# Substitutions in a minibinder against a PadR family regulator

The target was a PadR family transcriptional regulator from Coriobacteriales.

Target sequence: MDAQLKRGFLDICVLAAIARKDSYGYQIIRDAPASLELSESTLYPILKRLAKQHFLSEYTREHNGRLRKYYSITDTGRLELSRFIADEASITDILSYIKEGASS

Starting binder sequence: SVLEFMKRLLMEFLNRIHDLIVNMEDLTEEDVETLFDLFMDYGEPAVEKEYPGRTVSKEDVKELRSMFKAEVAMRRAAHQ

Co-folded model of the target and the binder:
Amino acid sequence: MDAQLKRGFLDICVLAAIARKDSYGYQIIRDAPASLELSESTLYPILKRLAKQHFLSEYTREHNGRLRKYYSITDTGRLELSRFIADEASITDILSYIKEGASS
Amino acid sequence: SVLEFMKRLLMEFLNRIHDLIVNMEDLTEEDVETLFDLFMDYGEPAVEKEYPGRTVSKEDVKELRSMFKAEVAMRRAAHQ
């Protein structure tokens, strides 16, 4: 898979993880599917990009005796997820096309 | 010690994010604080695994934060 295409999916995957529950950085890495291969160096640019686009907001909350920066999805972020989901049928068709080629 | 263990993890983390911190044109103080928080989120479970029942003290966190900020600044200056 093209590295640029994978990066686009990573952004949406991180956004979806936070939409499921407000999360802090390590929690996102721990809870993400291993196939995403998230690390601190790959996650932070995604979080910064999503926050700059106003898809995420930040707040501070105590967890296990230490203050942590949590990320929460915004209404704009939920709209972006909905936009991606609306394209799901097209994505499924493209995957089927690719699978047919690989089987030839 | 816990502090010396954490200092080793800090340097490893800095090496893993080296290209990020030296190439990021708009790295702010808030970005550096967020990256330090990500290190601590990684480091605290590692301390629990290596030294069961031990934690990183508030004073050690302050020292680690100071080291982290100094290292980020030094690596960025050297990258010019």

All structures and binding changes described here were predicted by computer rather than measured at the bench.

Step 1. Asp41Arg reversed a charge on the binder's second helix, where the aspartate had formed salt bridges with target Arg66 and Arg68 and rested against target Tyr24 and Tyr26. The variant was predicted to bind worse, so the starting design remained the parent sequence. No reliable bound arrangement emerged, probably because a positive side chain now faced two arginines.

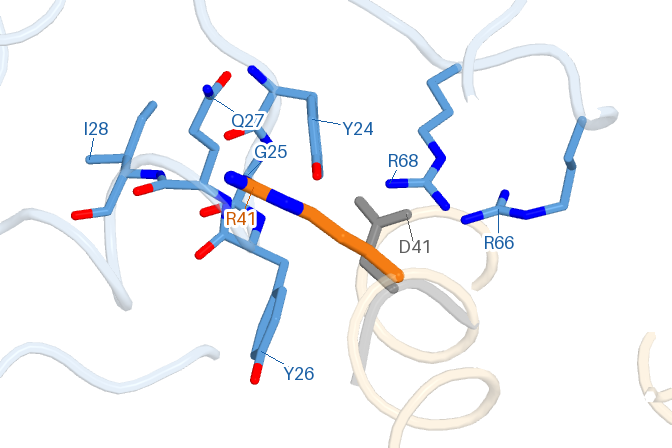
Asp41Arg laid onto the parent's pose near target Tyr24, Tyr26, Arg66 and Arg68, with the old side chain gray, the new one orange and target residues blue. In every panel, a dashed line is a polar contact in that particular model; the description keeps to bonds found in a majority of the models.

Step 2. On the binder's first helix, Arg16Val replaced an arginine that had made a salt bridge with target Glu40. Computed binding went down, and Arg16 was kept. The variant could not be placed on the target with confidence. Losing the charge pair may have mattered, as may valine's weaker preference for helices.

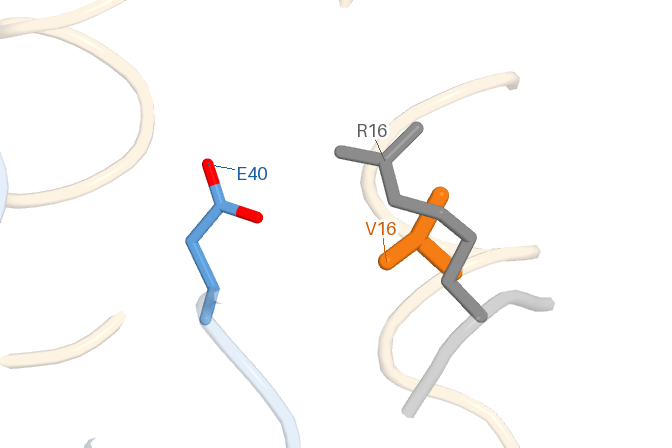
Arg16Val with target Glu40.

Step 3. Asp37Gly removed a second-helix side chain that had only grazed target Arg66. This variant scored far above the starting design and became the parent sequence. Glycine also had little contact with Arg66, while binder Thr34 gained packing against target Lys69. These small changes hardly explained so large an effect, though removing the side chain may have let the helix settle more favorably.

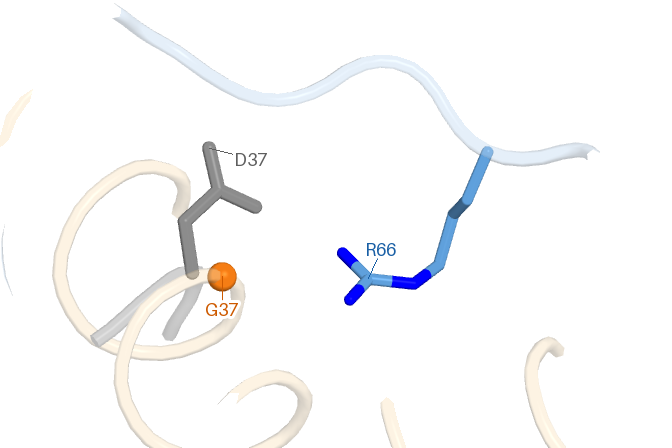
Asp37Gly with target Arg66.

Step 4. Arg54Glu reversed a charge in a binder loop, at a residue with no consistent target contact. Computed binding stayed about level, and the substitution was not adopted. The glutamate found no partner either, and presumably lay too far from the target for its charge to matter.

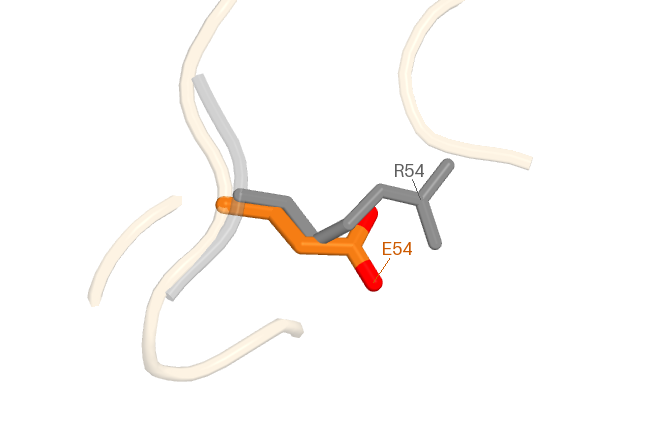
Arg54Glu, with no target residue close enough to draw.

Step 5. Met24Trp put a large aromatic side chain in the loop between the binder's first two helices, where methionine had leaned against target Lys48. The variant was predicted to bind much worse and was dropped. Its position on the target was uncertain. The rigid indole may not have fitted a space that suited a slender, flexible chain.

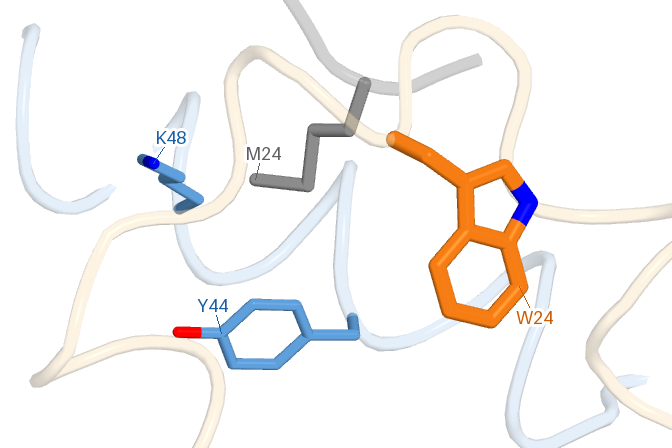
Met24Trp laid onto the parent's pose, with target Tyr44 and Lys48.

Step 6. Glu44Lys changed a second-helix residue that had formed a salt bridge with target Arg66. Computed binding went down sharply, so the glutamate stayed. The prediction gave no dependable complex, consistent with an attraction to Arg66 having turned into repulsion.

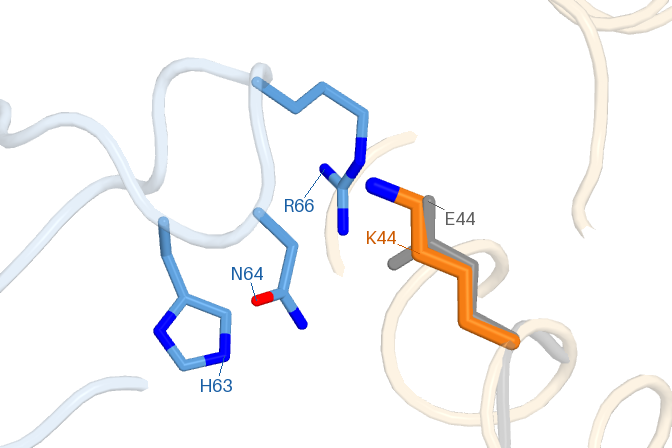
Glu44Lys laid onto the parent's pose, with target His63, Asn64 and Arg66.

Step 7. Leu38Met exchanged one hydrophobic residue for another on the second helix, where leucine had sat against target Gly25, Tyr26 and Glu40. The substitution was predicted to be helpful and joined Asp37Gly in the parent sequence. Methionine kept only the Glu40 contact, while binder Met24 gained one with target Tyr44. The contacts did not clearly explain the gain, but a side chain with longer reach may have fitted this surface more comfortably.

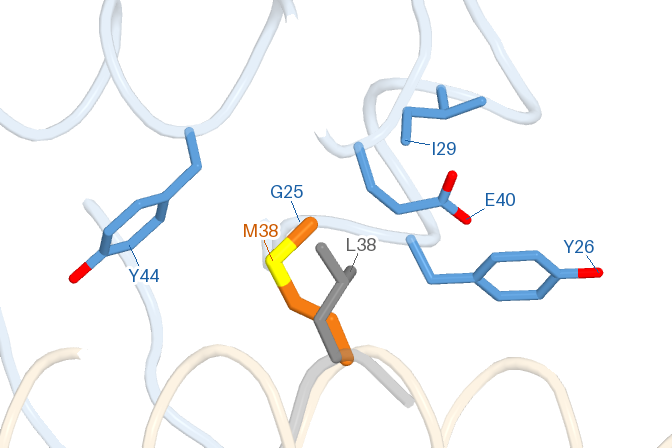
Leu38Met with target Gly25, Tyr26, Ile29, Glu40 and Tyr44.

Step 8. Met40Ile introduced a branched side chain on the second helix, in place of one that had lain against target Arg66. The variant scored about the same as the parent sequence, which was retained. Isoleucine touched Arg66 too, suggesting that either nonpolar shape could supply this contact.

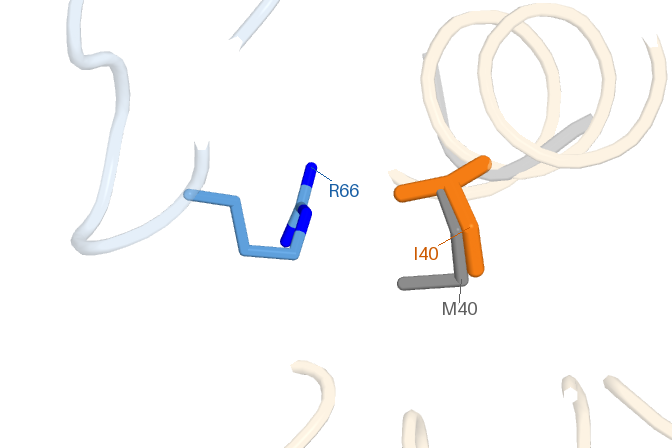
Met40Ile with target Arg66.

Step 9. Met38Phe placed an aromatic ring where the binder's methionine had contacted target Glu40. Computed binding was essentially unchanged, and Met38 stayed. Phenylalanine reached target Gly25, Glu40 and Tyr44. The site apparently had room for a larger hydrophobic group, although broader contact brought no predicted advantage.

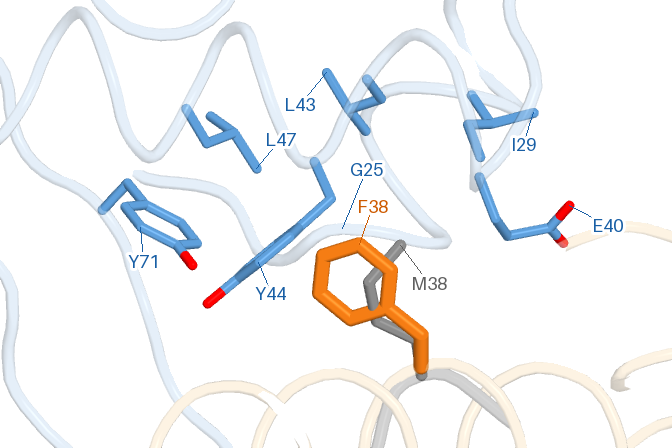
Met38Phe among target residues including Gly25, Glu40, Leu43 and Tyr44.

Step 10. Glu44Lys was made in the Asp37Gly/Leu38Met background, where the glutamate had a hydrogen bond to target Asn64 as well as its salt bridge to Arg66. The variant scored far below the parent sequence and was discarded. As in step 6, no trustworthy placement was found, which strengthened the inference that a positive charge was unwelcome beside Arg66.

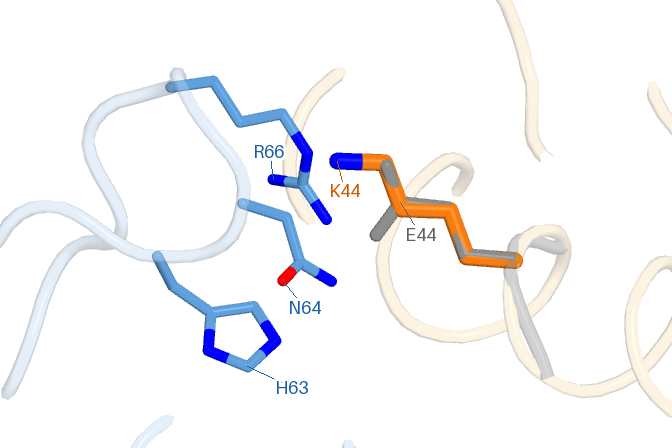
Glu44Lys laid onto the pose of the parent at this step, near target His63, Asn64 and Arg66.

Step 11. Ala70Glu added a charge to the binder's third helix, where alanine had made no lasting contact with the target. The substitution was predicted to be harmless but offered no gain, and it was left out. Glutamate likewise stayed clear of the target, which likely accounted for the result.

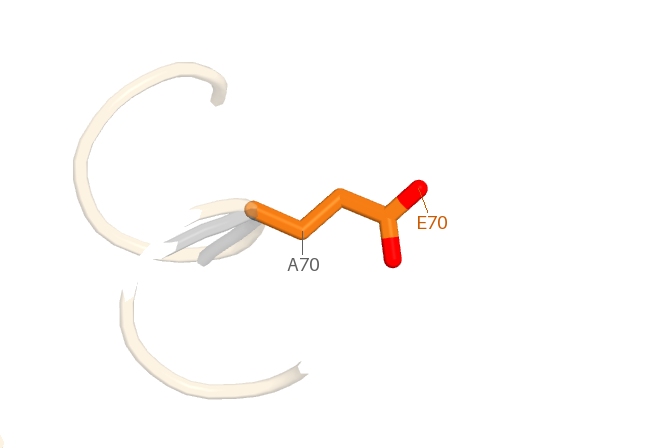
Ala70Glu, with no target residue near enough to show.

Step 12. Tyr42Arg replaced a second-helix aromatic residue that had packed against target Tyr26. The variant was predicted to bind better, making Asp37Gly/Leu38Met/Tyr42Arg the parent sequence. Arginine preserved the Tyr26 contact and added a salt bridge to target Glu40, while binder Arg16 lost its own bridge to that residue. Position 42 may have been the better place from which to engage Glu40, since one long side chain could provide both packing and charge pairing.

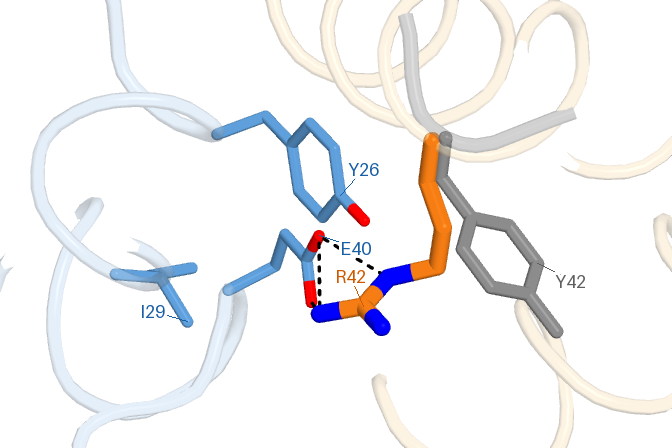
Tyr42Arg with target Tyr26, Ile29 and Glu40.

Step 13. Leu20Lys put a charge on the first helix, where leucine had nestled against target Ser41, Tyr44 and Pro45. Computed binding went down, and Leu20 was retained. Lysine touched only Ser41. The tyrosine and proline rings presented a largely nonpolar surface, which leucine probably covered better than a chain with a water-seeking tip.

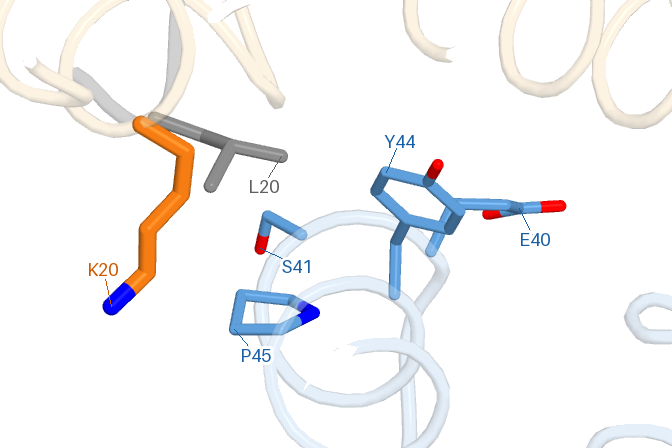
Leu20Lys with target Glu40, Ser41, Tyr44 and Pro45.

Step 14. Asp26Met removed a negative charge from a binder loop, where the aspartate by then only brushed target Lys48. The variant scored level with the parent sequence and was not carried forward. Methionine made no stable target contact, and binder Glu44 lost its hydrogen bond to target Asn64, so neither interaction seemed essential.

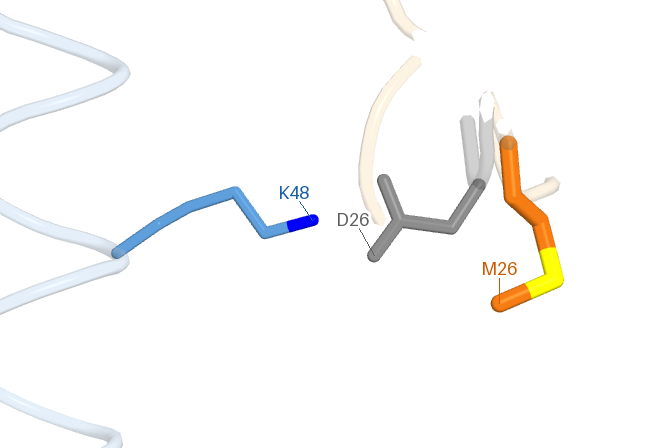
Asp26Met with target Lys48.

Step 15. Asp26Leu replaced the same loop aspartate, with its marginal contact to target Lys48, by a branched hydrophobic residue. Computed binding hardly moved, and Asp26 remained. Leucine did not engage the target either, supporting the view that this position contributed little in this background.

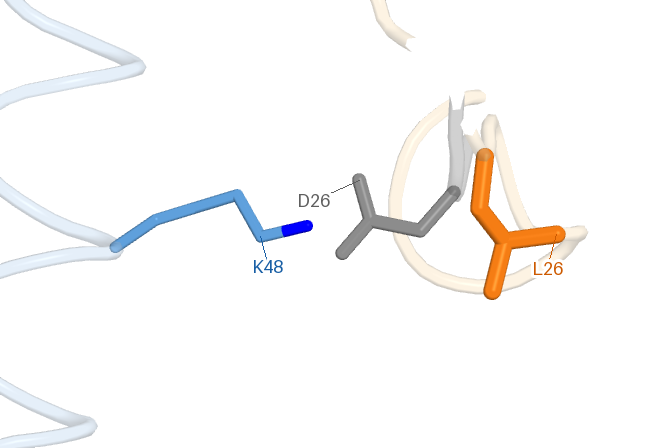
Asp26Leu with target Lys48.

Step 16. Asp31Tyr altered a second-helix residue that had hydrogen-bonded to target Tyr44, formed a salt bridge with target Lys48 and packed against both. The substitution was predicted to be very harmful and was rejected. The variant had no well-defined binding mode. Tyrosine could not supply the negative charge, and its ring may also have crowded the site.

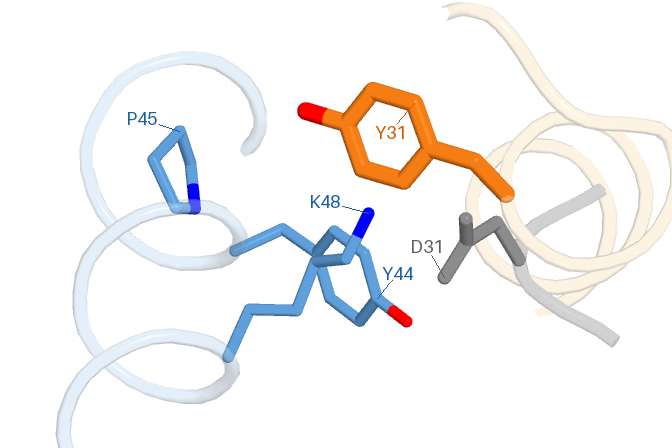
Asp31Tyr with target Tyr44, Pro45 and Lys48.

Step 17. Ile17Met lengthened a first-helix side chain that had rested on target Ser41. The variant was predicted to bind about as well as the parent sequence, which stayed unchanged. Methionine contacted target Glu40 as well as Ser41, but binder Leu20 lost its Ser41 contact, so the two shifts may have offset each other.

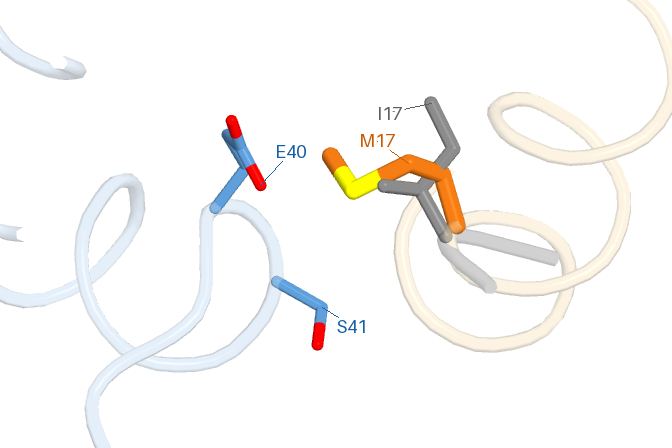
Ile17Met with target Glu40 and Ser41.

The best design overall was Asp37Gly/Leu38Met/Tyr42Arg. It was predicted to bind far better than the starting design, with a confidently modelled interface.

Final binder sequence: SVLEFMKRLLMEFLNRIHDLIVNMEDLTEEDVETLFGMFMDRGEPAVEKEYPGRTVSKEDVKELRSMFKAEVAMRRAAHQ

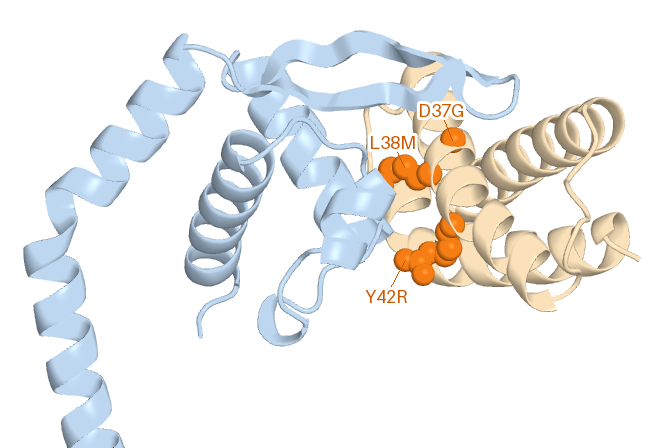
The whole final complex, with the target pale blue, the binder pale orange and the side chains that differ from the start shown as orange spheres.

Against this target, the predictions favored a binder whose second helix presented acidic side chains to the target's basic ones. Binder Asp31 paired with target Lys48 and hydrogen-bonded to Tyr44, binder Asp41 paired with target Arg66 and Arg68, and binder Glu44 also met Arg66. Acidity was not preferred everywhere, since glycine scored far above aspartate at binder position 37. Target Glu40 appeared to want a positive partner, supplied first by binder Arg16 and finally by Arg42.

For packing, the predictions favored binder Leu20 against target Tyr44 and Pro45, and methionine or phenylalanine at binder position 38. Methionine and isoleucine served about equally at positions 17 and 40, while the substitutions at 26, 54 and 70 made little difference. Binder Phe13, Glu30, Thr34 and Leu35 also lined the final interface but were never varied. The binder changes to avoid, by these predictions, were a positive charge at 20, 41 or 44, a bulky aromatic residue at 24 or 31, and valine at 16, at least while Arg16 held the salt bridge to target Glu40.